Q: The target is an integrase DNA-binding domain-containing protein from Gammaproteobacteria: MARPLNRLTARAVQTLITAGYHADGGGLYLLVKHSGTKSWVLRYRRQGRLREMGLGAVRLFGLQEARAVALEQQKLLAQGKDPIDERRCTRVVGATFG

The starting antibody Fv has these heavy (HC) and light (LC) chains: VH: QVQLQESGPGLVKPSETLSLTCTVSGGSISSSYKYWGWIRQPPGKGLEWIGSIFLSATTYYNPSLKSRVTISVDTSKNQFSLKMNSMTAADTAVYYCARSEIIYDEDEDNFFRGGFSYWGQGTLVTVSS VL: QSALTQPPSVSGAPGQRVAISCTGSSANTEAYQYIHWYQQLPRTAPKLLIYGKNKRASGVPDRFSGSQSGTSASLVITGLQPEDEADYFCQSFDSKDRAQVFGTGTKVTVL

Predicted structure:
Amino acid sequence: MARPLNRLTARAVQTLITAGYHADGGGLYLLVKHSGTKSWVLRYRRQGRLREMGLGAVRLFGLQEARAVALEQQKLLAQGKDPIDERRCTRVVGATFG
Amino acid sequence: QVQLQESGPGLVKPSETLSLTCTVSGGSISSSYKYWGWIRQPPGKGLEWIGSIFLSATTYYNPSLKSRVTISVDTSKNQFSLKMNSMTAADTAVYYCARSEIIYDEDEDNFFRGGFSYWGQGTLVTVSS
Amino acid sequence: QSALTQPPSVSGAPGQRVAISCTGSSANTEAYQYIHWYQQLPRTAPKLLIYGKNKRASGVPDRFSGSQSGTSASLVITGLQPEDEADYFCQSFDSKDRAQVFGTGTKVTVL
């Protein structure tokens, strides 16, 4: 039995002020801090541990971007990889300067 | 290595629609963490971002151009395209396609929007009667 | 309109240090969290030089460095070389308009 996905709307992301975790589904949450700042987090289980990974600030990434990034982390989990360990594989990018 | 190449007409009549295509090689347009964008530069002037598309779904447009711009993707051809309606002489510019990416910031332990790391060569579009 | 303001030009002799400022509008202080820098040689596409405030893109010499405090950023070129003569642009994401914004551009002249 699958839990609901896509529970948040873009308006809710903009207007929510209640501090705490607000679920979108699939482990994606909008985190509203007591300071009022908003960020995206992914919560998941890996080898019996509950883990939480930051996916970026709401001011930088909207709901659809957060969902897409969360899906990529779920793909890593399906491959037996831990998203927290894999994020350090992001490297300096750009065409060779010269 | 990823390469981008613009294609399309170099001359467009006033009031007509510009249609440009960016062909991506050495990487997939469906790759995660990537934004595919269009940027233009009038001769002798600065850079202006037109819009970007993320994962073939979410589009972002420069508010000043939003009413006349559409960006789309053809994943089967590994291409993304720009359509810009109602062209005027003020739209004469070199048009670039470019890729930017979501990057992990170790110092802040969070993700941010990176710069445009890869650019096409650019194509001059002249709007002339 | 949100803008990233740069001086129109700076100049220096070979071997000298030049600095280019990039300042976000005071009306939108929450924008421009990560400023990036590009070098553009004549009749070529811009190339990413500095990203994420202070990180050098692949192959960029260490004489190029970036820093940022708030919405103000600086690109510094030490040991200025003749090939550094180019246009330089800063760029960032405006979180309010959800738009990419380029700076006004700075021409670096090597004397």
């Amino acid at each position: 039995m699958a839990r609901p996905l896509n529970r948040l709307t873009a308006r809710a992301v903009q207007t929510l002020i209640t501090a705490g975790y607000h679920a979108d589904g699939g482990g994606l949450y909008l985190l509203v801090k007591h300071s009022g700042t908003k960020s995206w987090v992914l919560r998941y289980r890996r080898q019996g541990r509950l883990r939480e990974m930051g996916l970026g600030a709401v001011r930088l990434f909207g709901l659809q971007e957060a969902r897409a990034v969360a899906l990529e982390q779920q793909k890593l989990l399906a491959q037996g990889k831990d998203p927290i360990d894999e994020r350090r594989c992001t490297r300096v990018v750009g065409a060779t300067f010269g | 290595q990823v390469q981008l190449q613009e294609s399309g007409p170099g001359l467009v009549k006033p009031s007509e629609t510009l249609s440009l295509t960016c062909t991506v090689s050495g990487g997939s347009i469906s790759s995660s963490y990537k934004y595919w964008g269009w940027i233009r530069q009038p001769p002798g002037k600065g850079l202006e971002w037109i819009g970007s598309i993320f994962l073939s779904a979410t589009t972002y447009y420069n508010p000043s151009l939003k009413s006349r711009v559409t960006i789309s993707v053809d994943t089967s051809k590994n291409q993304f395209s720009l359509k810009m309606n109602s062209m005027t002489a003020a739209d004469t510019a070199v048009y670039y396609c470019a890729r930017s990416e979501i990057i992990y910031d170790e110092d802040e332990d969070n993700f941010f929007r990176g710069g445009f790391s890869y650019w096409g060569q650019g194509t001059l579009v002249t709007v002339s009667s | 309109q949100s803008a990233l303001t740069q001086p129109p030009s700076v100049s220096g002799a070979p071997g000298q240090r030049v600095a280019i400022s990039c300042t976000g509008s005071s009306a939108n202080t929450e924008a421009y969290q990560y400023i990036h820098w590009y070098q553009q040689l004549p009749r070529t596409a811009p190339k990413l030089l500095i990203y994420g405030k202070n990180k050098r893109a692949s192959g960029v010499p260490d004489r190029f460095s970036g820093s940022q405090s708030g919405t103000s950023a600086s690109l510094v070129i030490t040991g200025l070389q003749p090939e550094d003569e180019a246009d330089y642009f800063c760029q960032s994401f405006d979180s309010k308009d959800r738009a990419q914004v380029f700076g006004t551009g700075t021409k670096v002249t090597v004397l």

Where do they meet?

A: The antibody covers a target helix bearing E65, V69 and E72, the preceding strand and loop from M53 to F61, R87 and R88, and the tail around F97. Numbering is sequential along each chain, and residues without HC or LC are the target's. All structures and outcomes here are model predictions, untested by experiment.

Q: What does HC F54Y/Y60W do in round one?

A: Both original CDR-H2 rings contact E65; HC F54 also touches A68, and HC Y60 hydrogen-bonds to E65. Computed binding goes down. HC Y54 keeps only A68, while HC W60 meets E65 without the hydrogen bond, a plausible cost.

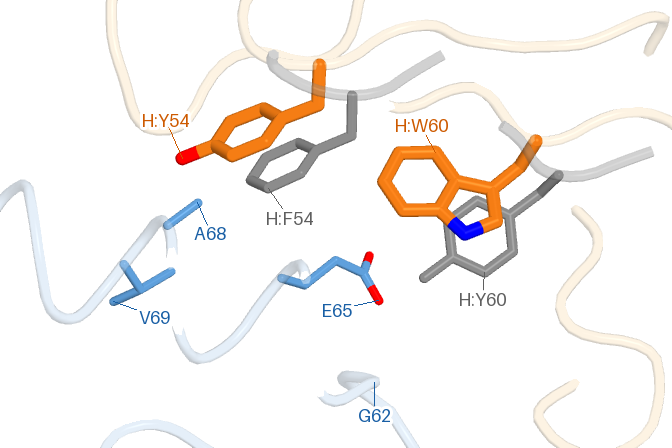
HC F54Y/Y60W near E65 and A68, with old side chains gray, new ones orange and target residues blue. The close-ups each come from a single predicted structure, whose polar contacts are dashed; some don't hold up in repeat predictions, and the text doesn't count them.

Q: And HC F54L/Y104V?

A: HC F54 lies against E65 and A68, and HC Y104, in CDR-H3, against R87. The pair ranks worse. HC V104 still reaches R87, but HC L54 misses A68, and the HC E106 salt bridge to R88 disappears. Smaller side chains may fill these spaces less well.

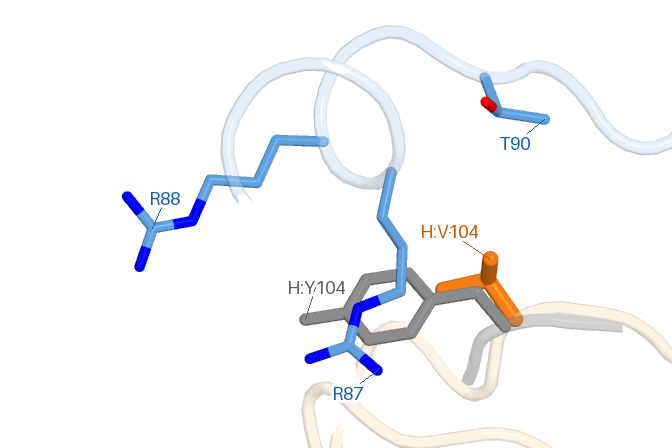
HC Y104V near R87, R88 and T90.

Q: What about HC Y33I/F54N?

A: HC Y33, in CDR-H1, rests on V69 and E72 and hydrogen-bonds to Q73, along the helix from HC F54. The edits are predicted to be severely damaging. HC I33 retains only E72 and HC N54 has no stable contact, probably leaving the helix poorly covered.

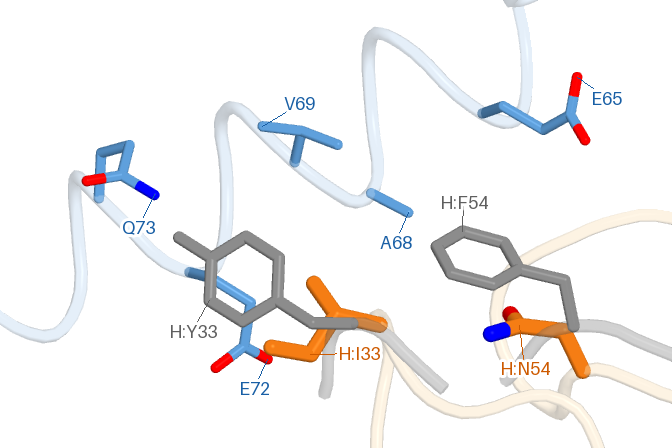
HC Y33I/F54N near E65, A68, V69, E72 and Q73.

Q: How does HC Y35V/LC Y51W fare?

A: HC Y35 hydrogen-bonds to E65, and framework residue LC Y51 leans on V92. This combination is expected to reduce affinity. HC V35 loses contact and LC W51 only grazes V92. Valine has no hydroxyl to offer the carboxylate, which may explain part of the drop.

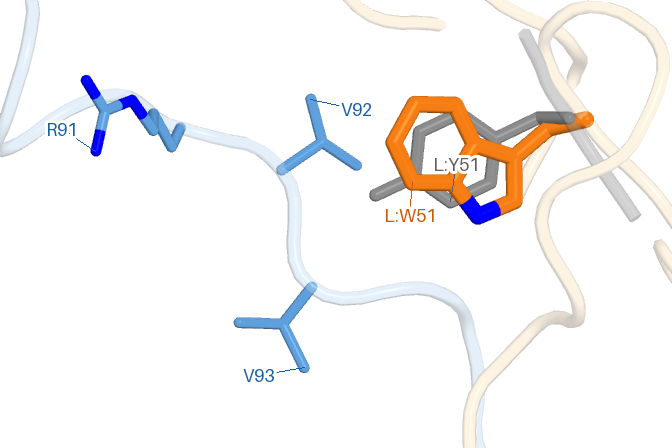
LC Y51W near R91, V92 and V93.

Q: What happens with HC I102S/LC A57Y?

A: HC I102 sits against F61, while LC A57, in CDR-L2, has no steady partner. The design ranks worse. HC S102 still touches F61, and LC Y57 gains V92 and a hydrogen bond to the G94 backbone. Those gains may not offset a polar serine beside an aromatic ring and lost bonds to Q73 and R88.

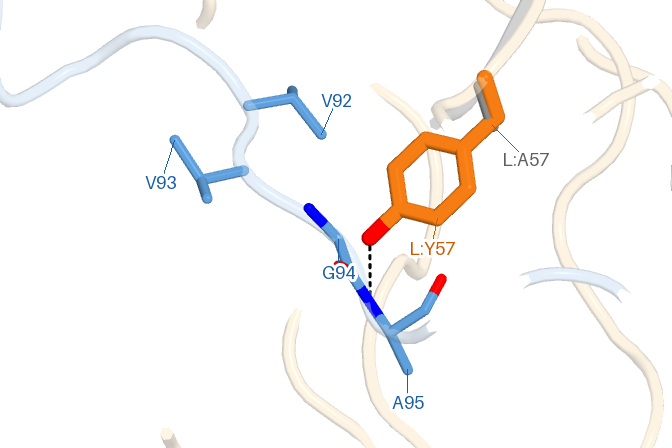
LC A57Y near V92 and G94, with the old binder laid onto the new pose.

Q: And HC I102L/D109N?

A: HC I102 contacts F61, and HC D109 forms a salt bridge with R87. Computed binding goes down. HC L102 keeps F61, but neutral HC N109 offers R87 only a hydrogen bond. The missing charge could matter, as could leucine's different shape.

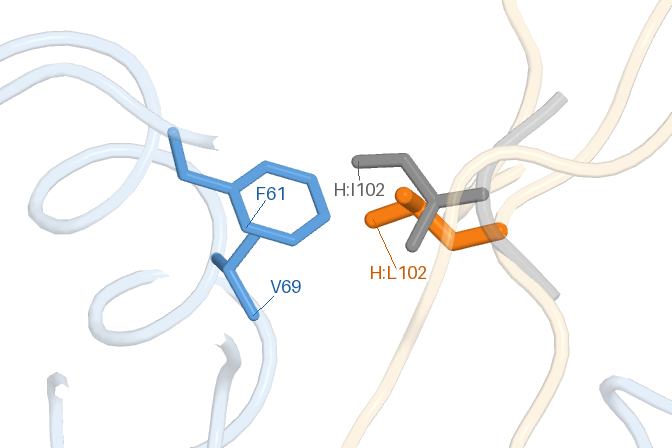
HC I102L near F61 and V69.

Q: What comes of HC Y33T/Y104D?

A: The first tyrosine contacts V69, E72 and Q73, the second R87. Replacing them is expected to reduce affinity sharply. No reliable binding arrangement emerges, so contacts cannot explain the result; removing both rings may cost too much surface.

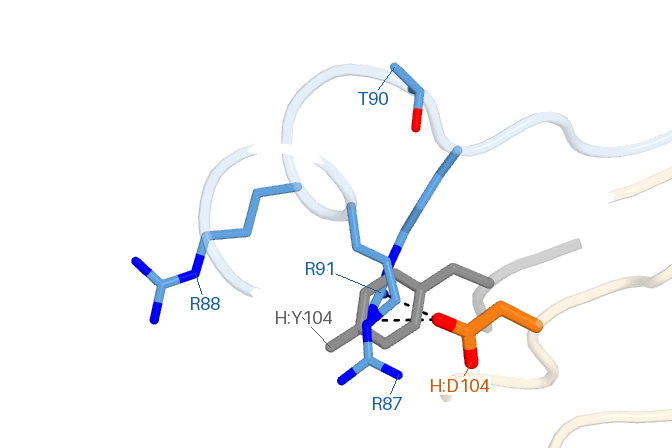
HC Y104D near R87, R88 and R91.

Q: What about HC N110P/LC A57F?

A: HC N110 hydrogen-bonds to the G56 backbone, and LC A57 makes no lasting contact. The pair is predicted to be damaging. Neither new residue engages the target, and the antibody shifts. Proline may distort CDR-H3, though its effect is not isolated.

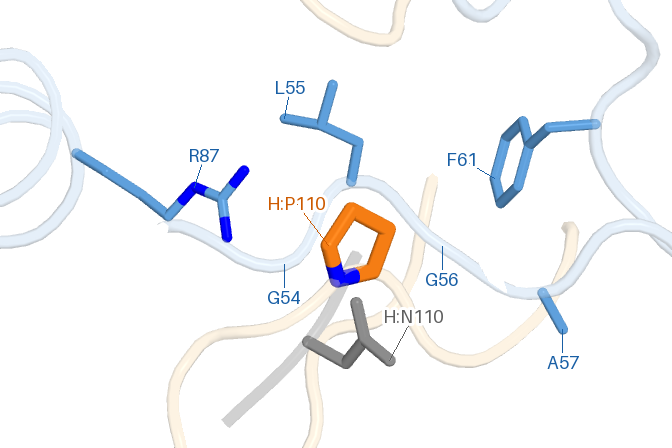
HC N110P near G54, L55 and G56.

Q: How does HC Y60L/N110I do?

A: The original residues hydrogen-bond to E65 and the G56 backbone, respectively. Computed binding goes down steeply. HC L60 hardly reaches E65, and HC I110 lies against G56 without a hydrogen bond. As in round one, losing the HC Y60 hydroxyl is a likely contributor.

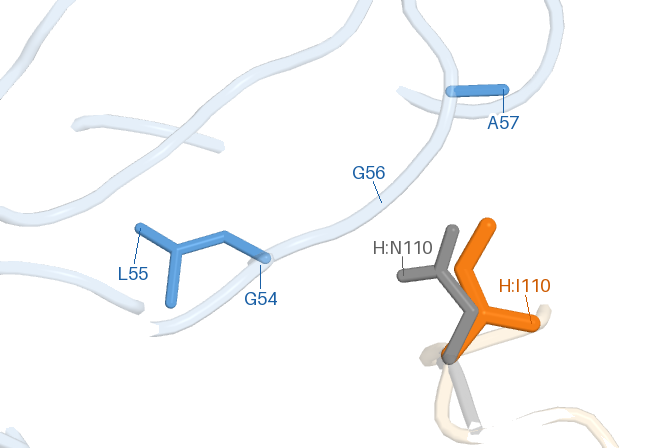
HC N110I near G54, G56 and A57.

Q: And HC N110Q/LC S58I?

A: HC N110 bonds to G56, while LC S58 shares a backbone hydrogen bond with F97. The edits are predicted to be tolerated, with little change. HC Q110 merely brushes A57, and LC I58 skims V93 through F97. Both bonds vanish, suggesting that neither is essential.

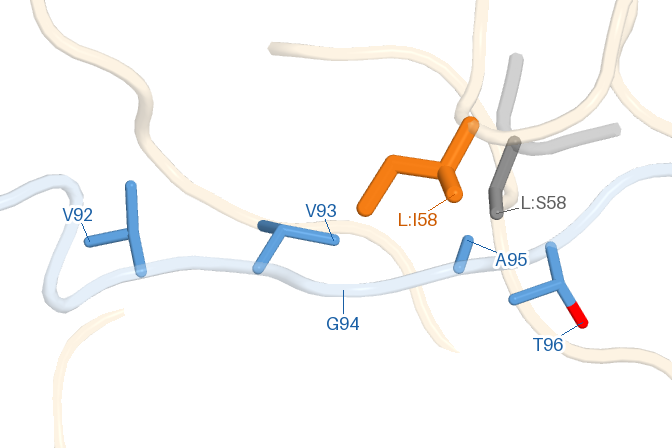
LC S58I near V93, G94, A95 and T96.

Q: What does HC Y33R/LC Y51M do?

A: HC Y33 contacts V69, E72 and Q73, and LC Y51 touches V92. The pair is expected to enhance affinity and becomes the best design so far. HC R33 keeps V69 and adds a salt bridge to E72, while LC M51 scarcely meets V92 and several framework contacts with F97 disappear. Arginine probably supplies both the reach that isoleucine and threonine lack and a complementary charge, though the edits are not separated.

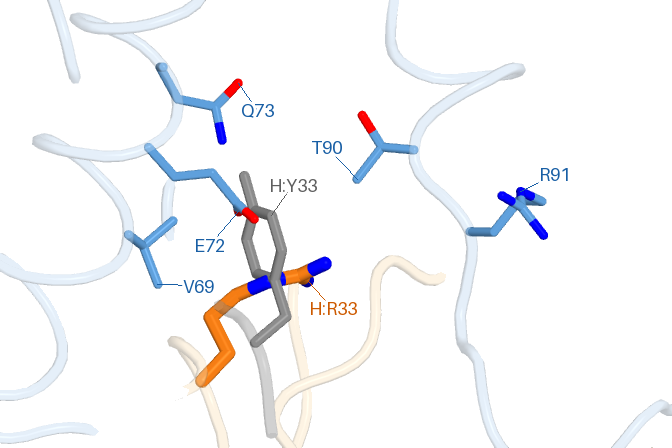
HC Y33R near V69, E72 and Q73.

Q: With those carried forward, what about HC F54Y/LC R98G?

A: HC F54 contacts E65 and A68, and LC R98, in CDR-L3, now hydrogen-bonds to the V58 backbone. This ranks much worse than the best design so far. HC Y54 keeps its partners, but LC G98 loses contact and the antibody shifts. The arginine may anchor the target loop, although HC F54Y also features in round one's decline.

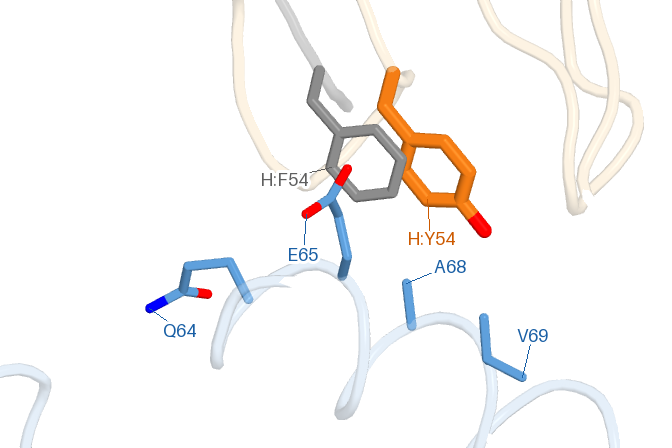
HC F54Y near Q64, E65, A68 and V69.

Q: How about HC R99I/LC R56E?

A: Neither arginine touches the target consistently. Computed binding stays about level, and the edits are not kept. The replacements make no steady contact either, which probably explains why the charge changes matter so little.

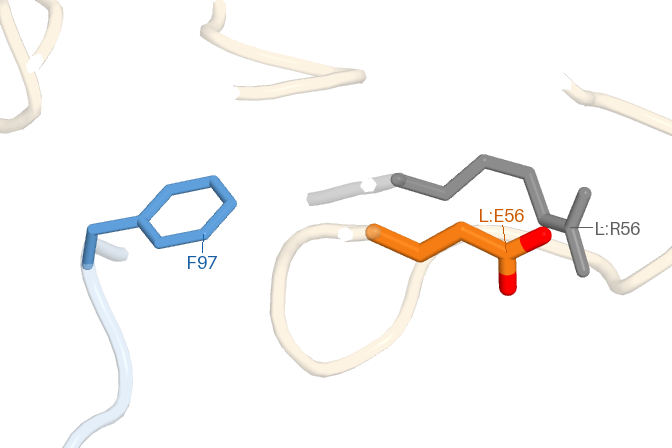
LC R56E near F97.

Q: And LC Q33V/R56F?

A: LC Q33, in CDR-L1, hydrogen-bonds to R59, while LC R56 has no partner. The design ranks about the same and is not adopted. LC V33 only grazes R59 and LC F56 stays free, so that hydrogen bond appears dispensable.

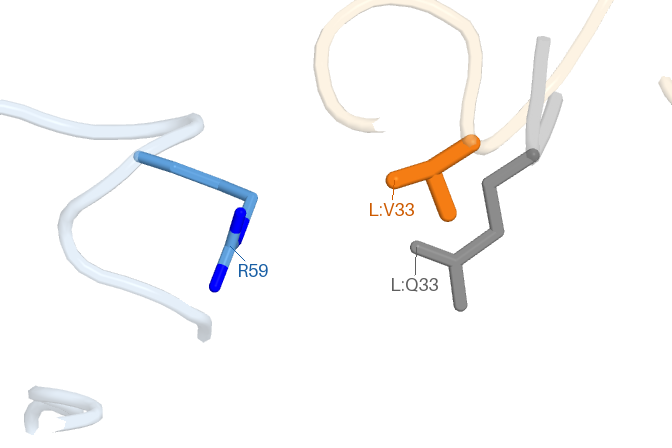
LC Q33V near R59.

Q: What happens with HC F111Y/LC Q33D?

A: In the best design so far, HC F111, in CDR-H3, contacts L55 and V69, and LC Q33 bonds to R59. The pair is predicted to be advantageous and is kept. HC Y111 also reaches G54, G56, F61 and R87, while LC D33 rests on L60, with no salt bridge to R59. The tyrosine's broader fit is a plausible cause, but either edit could contribute.

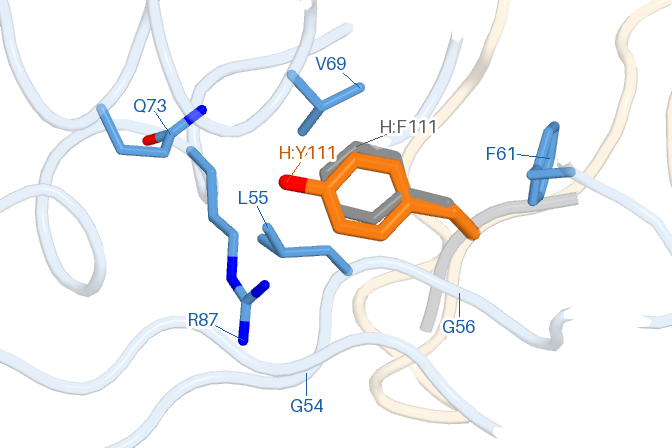
HC F111Y near L55, G56, F61, V69 and R87.

Q: Which design is best overall?

A: The one carrying HC Y33R/F111Y and LC Q33D/Y51M, which ranks far better than the start and has a confidently predicted interface: VH: QVQLQESGPGLVKPSETLSLTCTVSGGSISSSRKYWGWIRQPPGKGLEWIGSIFLSATTYYNPSLKSRVTISVDTSKNQFSLKMNSMTAADTAVYYCARSEIIYDEDEDNYFRGGFSYWGQGTLVTVSS VL: QSALTQPPSVSGAPGQRVAISCTGSSANTEAYDYIHWYQQLPRTAPKLLIMGKNKRASGVPDRFSGSQSGTSASLVITGLQPEDEADYFCQSFDSKDRAQVFGTGTKVTVL

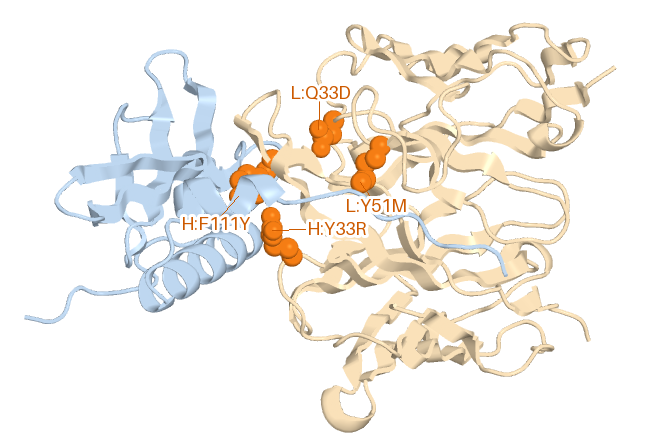
The final complex, with the target pale blue, the binder pale orange and side chains that differ from the start as orange spheres.

Q: What does this target want from a binder?

A: The predictions favor polar partners for the helix's glutamates: HC R33 for E72, and the hydroxyls of HC Y35 and Y60 plus the charge of HC R113 for E65. They favor hydrophobic or aromatic cover from HC F54 at A68, HC I102 at F61 and HC Y111 across L55, F61 and V69. R87 suits acidic HC D109 and aromatic HC Y104, while LC R98 supplies hydrogen bonds to the backbone at R59 and L60.

Because edits come in pairs, individual assignments remain inferences. The predictions argue against shrinking HC positions 33, 35, 54, 60 and 104, neutralizing HC D109, putting proline at HC 110 or removing the LC R98 side chain. Extra contacts with the target's tail show no clear predicted benefit.